# Side-chain replacements in a nanobody against a DUF7344 protein

The surface covered by the binder lay across helices of a DUF7344 domain-containing protein from unclassified Halobacteriales, and extended onto neighbouring strands and loops. The binder was a nanobody (VHH) of 115 residues. All structures and binding outcomes described here were computed, and none was measured.

Target sequence: MSSSGESADHSTVPEEVVADLLDSRRRCHLLAQLAASDGEALVEDLVAAVGAAEQNCGPSELDESTLGEVREEVFERHVPKLTATGVVEYDSMLDRLQLETPEVASRAAEELTDSGGNEVSQKQ

Starting nanobody: QVQLQESGGGLVQPGGSLRLSCAASGSISGISMMGWYRQPPGKQREWVATIFRNGRISYADSVKGRFAISRDNAKNTVYLQMNDLKPEDTAVYYCNALVKFRISWGQGTQVTVSS

The predicted pose of the binder on its target:
């Protein structure tokens, strides 16, 4: 999201903020899963997908305790932080997240793997 | 693996138009989003536009109203129609794609807007 007046808080999330957002592996999973779901998904589906990715298993193999821990952290820490920075929008009526800054999610996916951004990712 | 090939760059005068293409090949099943980025001379790469598999589109503020992203699913190709080009649009334009949490990048195509 952008605003008039040349302050690009949402359209150009500051690099320091992006680095902080990507400093949580669970938050990277959340962003990557959201992007892989066409940029929008129900929170409960994301919680299951994140838990499954972390446990390297199918979502149906997760127990309720694991789902509960992921759900609690997502709602208490990650969603508020992602919405406050404008990276994600939360629709409480549909209980749905929507990705607003695809670039941040692309970087989250790269953090989870080392193959993203080949030669075009600024060899460093 | 997904391979991306950009084309359509070139030299154009201010106010002109160009259409960039990004063809995807290889293991393209499951591409969830494709996007365009650009790297102006001496600056960091910046996001331009993204199209998701479900058709949702998002643009950077600097190009809204002038650029249009579109997709031809039969050819697995994404386009960037660039109108009313300005010198500040000069950059190497890159395409990327997300497939199962992996980002693939093209090699880039140069766009130069100069009188």
């Amino acid at each position: 999201m952008s605003s008039s007046g040349e302050s690009a808080d949402h359209s150009t999330v500051p690099e320091e903020v992006v680095a902080d957002l990507l400093d949580s592996r669970r938050r990277c999973h959340l962003l990557a899963q959201l992007a892989a779901s066409d940029g929008e998904a129900l929170v409960e589906d994301l919680v299951a997908a994140v838990g499954a990715a972390e446990q390297n298993c199918g979502p149906s193999e997760l127990d309720e305790s694991t789902l509960g821990e992921v759900r609690e952290e997502v709602f208490e820490r990650h969603v508020p932080k992602l919405t406050a920075t404008g990276v994600v929008e939360y629709d409480s009526m549909l209980d749905r997240l929507q990705l607003e800054t695809p670039e941040v999610a692309s970087r989250a996916a790269e953090e989870l793997t080392d193959s993203g951004g080949n030669e075009v990712s600024q060899k460093q | 693996q997904v391979q991306l090939q950009e084309s359509g760059g070139g030299l154009v005068q201010p106010g002109g138009s160009l259409r960039l293409s990004c063809a995807a090949s290889g293991s393209i099943s499951g591409i969830s989003m494709m996007g365009w980025y650009r790297q102006p001379p001496g600056k960091q790469r910046e996001w331009v536009a993204t199209i998701f598999r479900n058709g949702r589109i998002s643009y950077a503020d600097s190009v809204k109203g002038r650029f249009a992203i579109s997709r031809d699913n039969a050819k697995n190709t994404v386009y960037l129609q660039m109108n009313d080009l300005k010198p500040e649009d000069t950059a190497v334009y890159y395409c990327n794609a997300l497939v199962k949490f992996r980002i693939s990048w093209g090699q880039g195509t140069q766009v130069t807007v100069s009188s």

Numbering runs sequentially along each chain and follows no antibody scheme. Each variant was made from, and compared with, the current lead, meaning the best design up to that point.

## M33Y

The binder's M33, in CDR1, had no assignable contacts, because the starting design could not be placed reliably on the target. When M33Y was introduced, the predicted complex was weaker. Its placement was also uncertain, leaving no structural explanation.

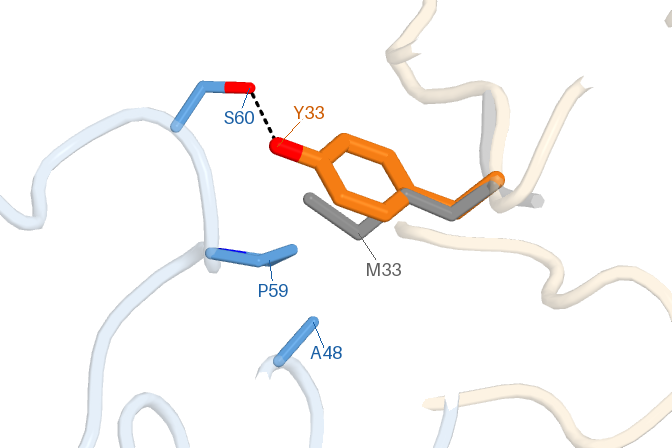
M33Y near target A48, P59 and S60, with the old binder laid onto the new pose, the old side chain gray, the new one orange and target residues blue. Throughout, dashed lines are the polar contacts of just the one model drawn; a bond that most other predictions lack is treated as absent in the text.

## F52V

The binder's F52, in CDR2, likewise had no known partners. F52V probably impaired binding, according to the prediction. Valine offers less nonpolar surface than phenylalanine, but without a dependable pose no lost contact could be identified.

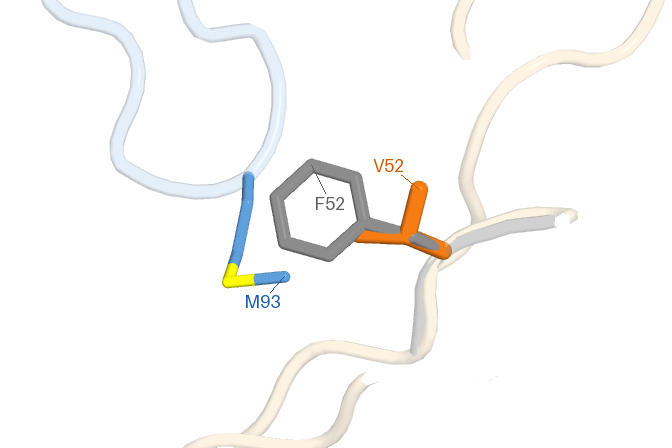
F52V near target M93, with the old binder laid onto the new pose.

## S58N+F101T

Two replacements were made in the still unplaced starting design, S58N in CDR2 and F101T in CDR3. Predicted binding improved, and the variant became the current lead. A credible pose emerged, with the binder's N58 against target P102 and its T101 against target A32 and Q33. Compact threonine may have suited that helix better than a ring, although neither replacement was isolated.

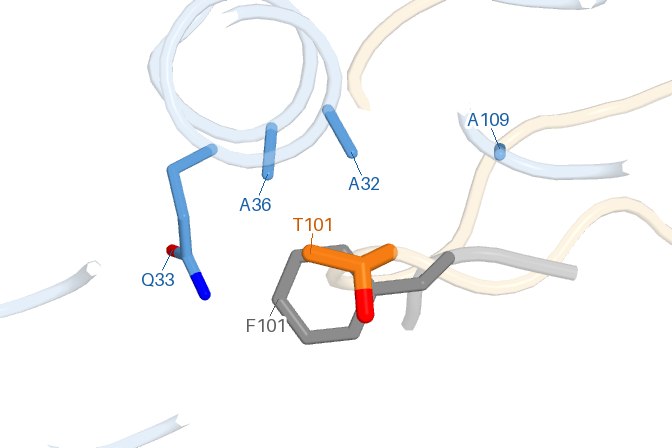
F101T with target A32, Q33, A36 and A109.

## S32M+K100W

The binder's S32 (CDR1) hydrogen-bonded to the backbone of target A35 and rested on A36, while its K100 (CDR3) grazed target A32 and A36. The S32M+K100W variant was predicted to be a far weaker binder. It had no reliable pose. Either larger side chain could have crowded this alanine-rich helix, and methionine could not supply serine's hydrogen bond.

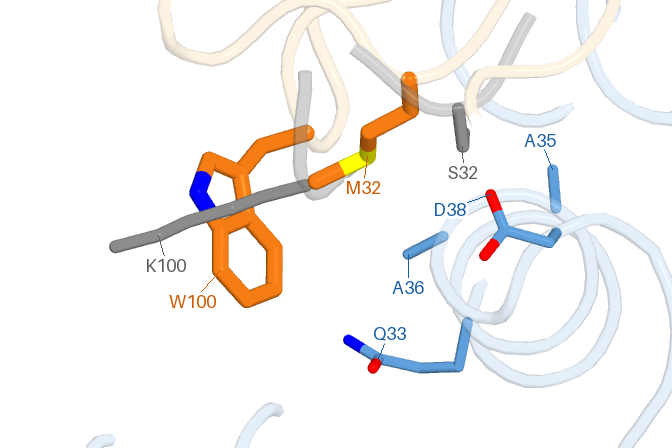
S32M+K100W with target Q33, A35, A36 and D38.

## T50P

T50P altered a binder residue in CDR2 that lay against target P102. The model marked it as probably tighter than the current lead, which it replaced. Proline kept that contact. Elsewhere, the binder's Y37 reached target E103 and its M33 left target A35, so a small readjustment may have been responsible, though the contacts offered no clear cause.

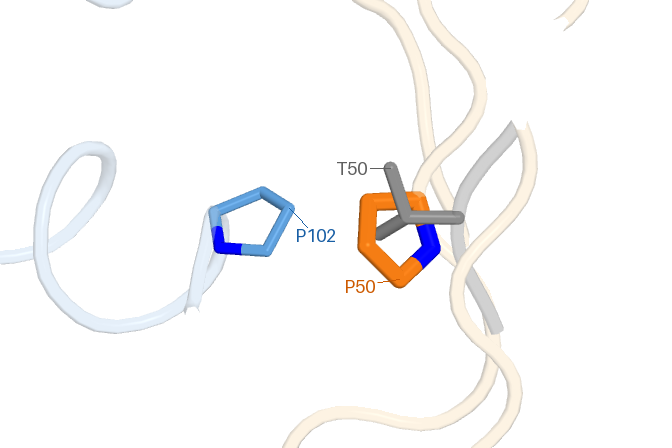
T50P beside target P102.

## S32A+I103V

The binder's S32 rested on target A36, and its I103, in CDR3, lay across target S106, A109 and E110. With S32A+I103V introduced, the modelled complex was weaker. Alanine still met A36, but valine retained only E110, and the binder's R45 lost its salt bridge to that glutamate. Reduced coverage of the helix may have contributed.

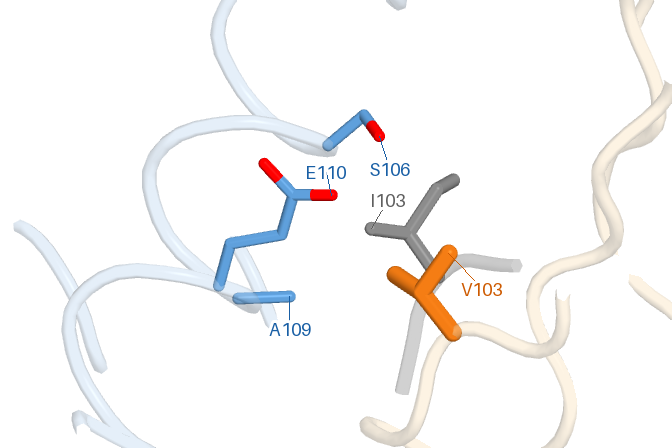
I103V with target S106, A109 and E110.

## S32E+I103L

The same binder residues, S32 on target A36 and I103 on target S106, A109 and E110, were next replaced by glutamate and leucine. S32E+I103L was predicted to impair binding severely. The pose became uncertain. Glutamate may have been repelled by target D38, or leucine's different branching may have fitted poorly; the two could not be separated.

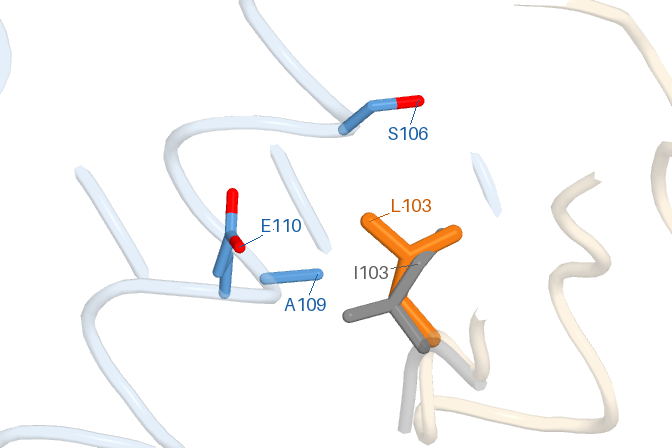
I103L with target S106, A109 and E110, the variant laid onto the earlier design's pose.

## I103V

I103V was then made alone, removing a carbon from the binder side chain that spanned target S106, A109 and E110. The computed outcome was a decline in binding. Valine kept A109 and E110 but no longer reached S106, which instead hydrogen-bonded to the binder's N96. In this background, that bond apparently did not compensate for the lost packing.

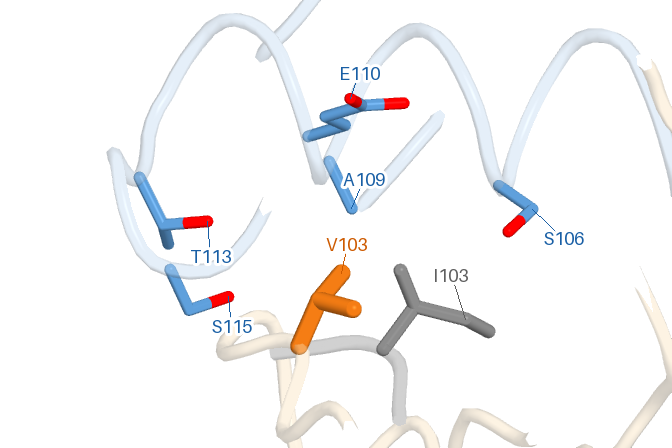
I103V with target S106, A109, E110, T113 and S115.

## S32G

The S32G variant removed the binder side chain that rested on target A36. It was the stronger binder in the prediction and became the current lead. Glycine made no lasting contact, and the binder's Y37 left target E103, so added packing could not explain the gain. Extra room or backbone freedom may have helped, consistent with the poorer variants that carried larger residues here.

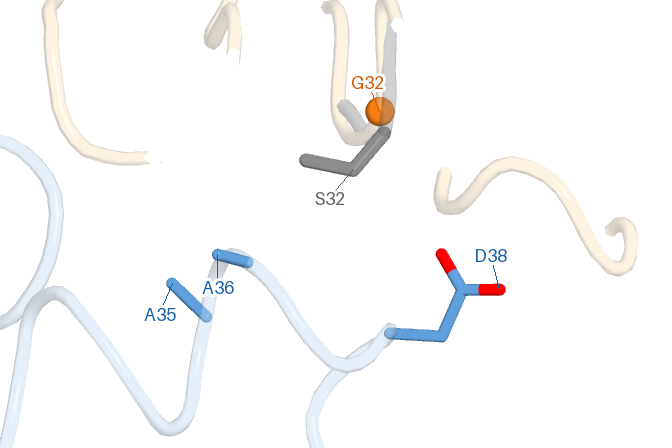
S32G with target A35, A36 and D38.

## M34V

M34V changed a CDR1 residue of the binder that had no persistent contact with the target. It was predicted to bind more loosely than the current lead. Valine made no contact either. This position usually faces a nanobody's core, so the effect may have arisen from poorer support of the loop.

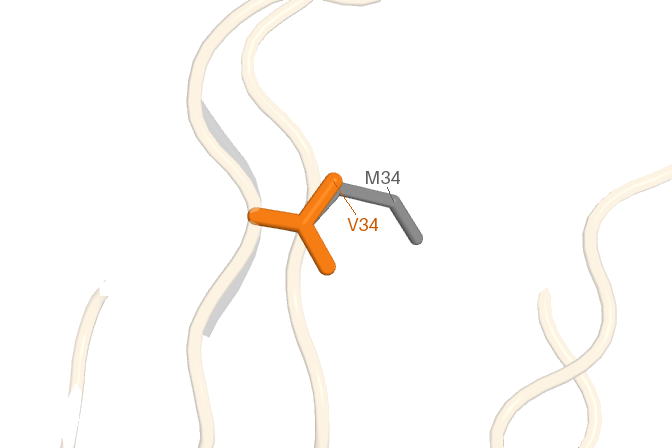
M34V, with no target residue close enough to be drawn.

## I103F

The binder's I103 now lay against target S106 and A109. When I103F was introduced, the predicted complex was much weaker. No trustworthy pose remained, suggesting that an aromatic ring was too bulky for the space beside this helix.

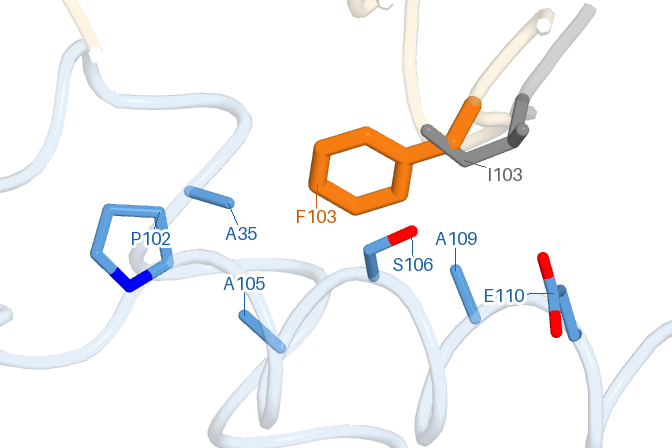
I103F with target A35, P102, A105, S106, A109 and E110.

## Y59F

The binder's Y59, in CDR2, did not engage the target consistently. Y59F probably reduced binding, as modelled. Phenylalanine only brushed target H10, which did not account for the decline; the missing hydroxyl may have mattered within the nanobody.

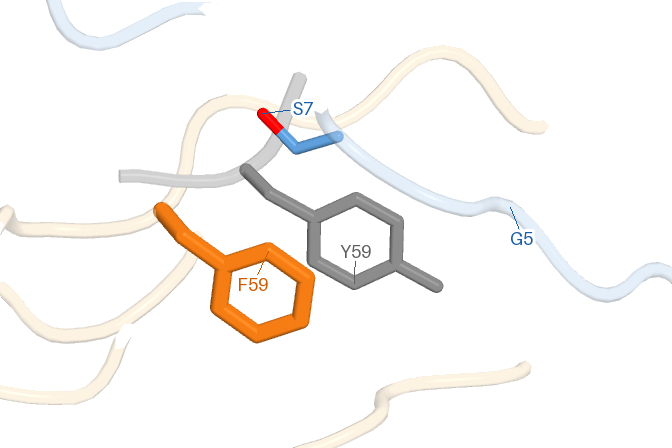
Y59F near target G5 and S7.

## N96S

N96S shortened a CDR3 residue of the binder that lightly touched target S106. The result was a decline in predicted binding. Serine made no stable contact, the pose shifted, and the binder's W105 lost both its hydrogen bond and its packing with target E110. Asparagine may therefore have helped position the neighbouring interface.

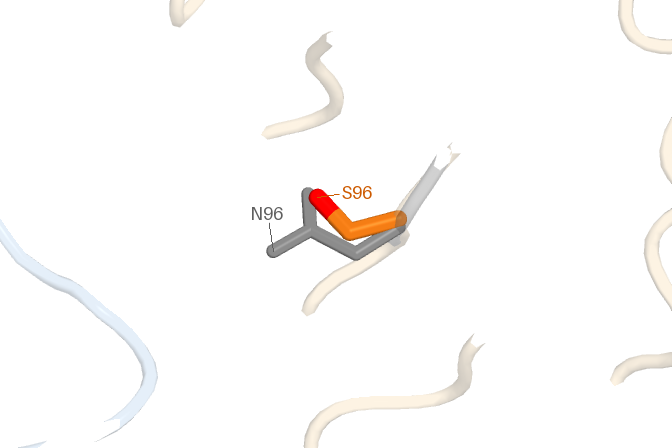
N96S, with the old binder laid onto the new pose and no target residue close enough to be drawn.

## M33K

The M33K variant replaced the binder methionine that leaned on target P102. It was computed to be by far the weaker binder, and it could not be placed reliably. A charged amine was probably ill suited to a nonpolar contact with proline.

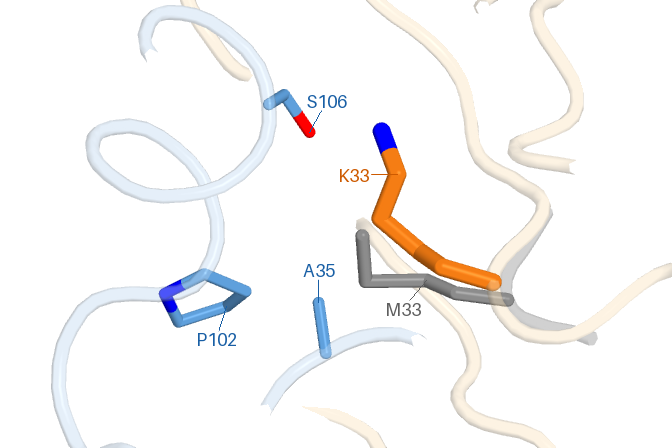
M33K with target A35, P102 and S106, the variant laid onto the earlier design's pose.

## P50T+N58S

P50T+N58S restored the starting residues at two binder positions, both in contact with target P102. The variant was predicted to be tighter and became the current lead. Both contacts persisted, while the binder's R102 gained target T113 and its I103 lost target A109. These shifts gave no clear explanation. Since T50P had helped earlier, its value may have depended on the residues at binder positions 32 and 58.

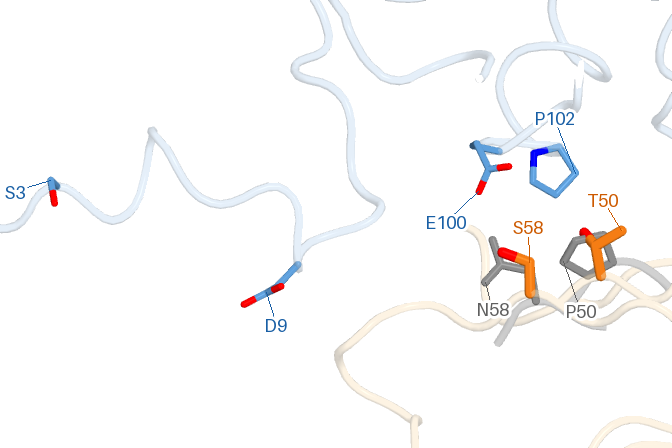
P50T+N58S with target S3, D9, E100 and P102.

## T101Y+R102H

In CDR3, the binder's T101 sat against target A32 and Q33, and its R102 against target T113. With T101Y+R102H introduced, the modelled complex was far weaker. Tyrosine kept threonine's partners, added target A53 and L112, and hydrogen-bonded to Q33, while histidine only skimmed T113. However, the binder's M33 left target P102, and its N54 lost a backbone hydrogen bond to target D38. Local gains in CDR3 seemed to come at the expense of the other loops.

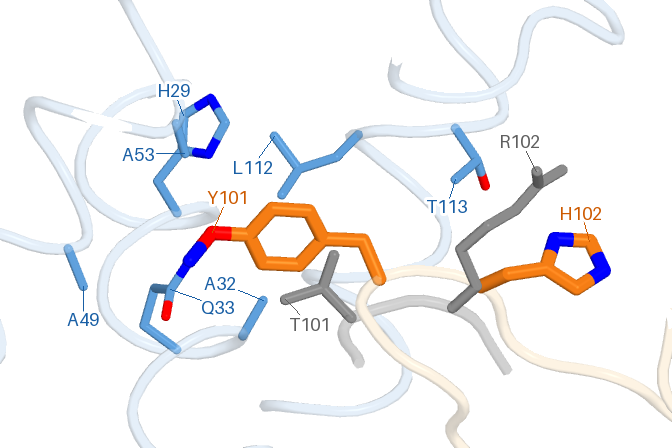
T101Y+R102H with target A32, Q33, A53, L112 and T113.

## R53Y+I103V

The backbone of the binder's R53, in CDR2, hydrogen-bonded to target D38, and its I103 contacted target S106 and E110. R53Y+I103V was predicted to impair binding greatly. The pose was no longer dependable. Tyrosine removed a positive charge near the acidic target residues D38 and E40, a plausible cost, although it was never tested alone.

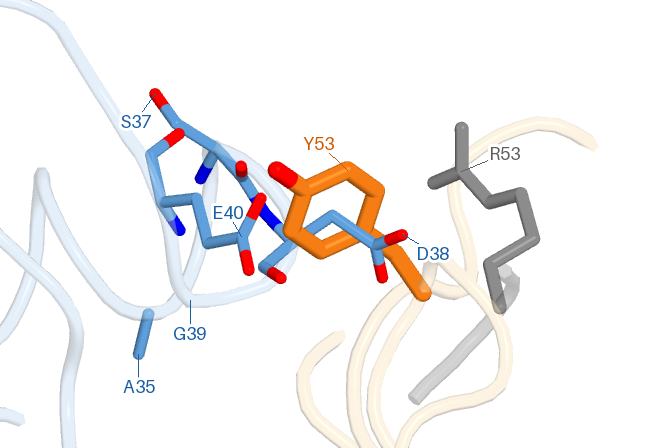
R53Y with target A35, S37, D38, G39 and E40, the variant laid onto the earlier design's pose.

## K100G+I103V

K100G+I103V was made where the binder's K100 grazed target A36 and its I103 met target S106 and E110. Predicted binding improved, and the variant became the current lead. Glycine still grazed A36, and valine kept only E110. The binder's N54, L98 and R102 lost packing against target D38, A36 and T113, respectively, so the contacts did not explain the gain. Glycine may have relaxed CDR3, but it was not isolated, and I103V had been tested alone only in a different background.

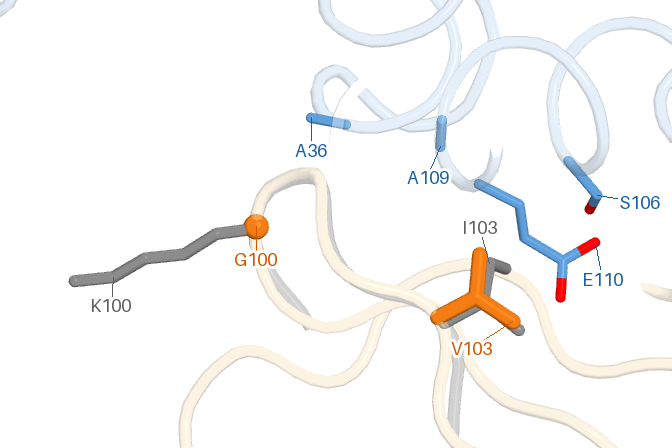
K100G+I103V with target A36, S106, A109 and E110.

## The final design

The best design overall carried S32G+K100G+F101T+I103V. It was predicted to bind far better than the starting nanobody, with a confidently modelled interface.

Final nanobody: QVQLQESGGGLVQPGGSLRLSCAASGSISGIGMMGWYRQPPGKQREWVATIFRNGRISYADSVKGRFAISRDNAKNTVYLQMNDLKPEDTAVYYCNALVGTRVSWGQGTQVTVSS

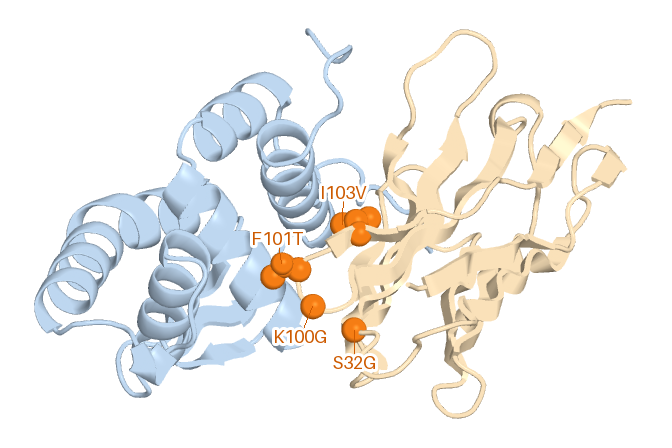
The whole final complex, with the target pale blue, the binder pale orange and side chains that differ from the start as orange spheres.

## What the predictions favored at this surface

The predictions favored close, uncharged packing around target P102, supplied by the binder's M33, T50, F52 and S58, with its W47 on neighbouring target E103. The binder's F52 also covered target D38, G39 and L99. Polar anchors bordered this patch: the backbones of the binder's R53 and N54 hydrogen-bonded to target D38, and its R56 lay on target Q98 and bonded to the backbone of L99.

Beside the target helix bearing A32 to A36, small residues were favored: glycine at binder position 32 and, in combination with other replacements, glycine at 100 and threonine at 101. The binder's M33 and L98 covered target A35. Target E110 was met by the binder's W105, apparently supported by N96, and by a β-branched aliphatic residue at binder position 103, where the choice of isoleucine or valine seemed to depend on context.

In the binder, the predictions argued against lysine or tyrosine at 33, phenylalanine at 103, valine at 34 or 52, phenylalanine at 59 and serine at 96. Large residues at 32, 100 and 101, and tyrosine at 53, were also disfavored, though only as parts of paired replacements. Overall, the models favored a compact fit that preserved these anchors over bulkier side chains that added contacts.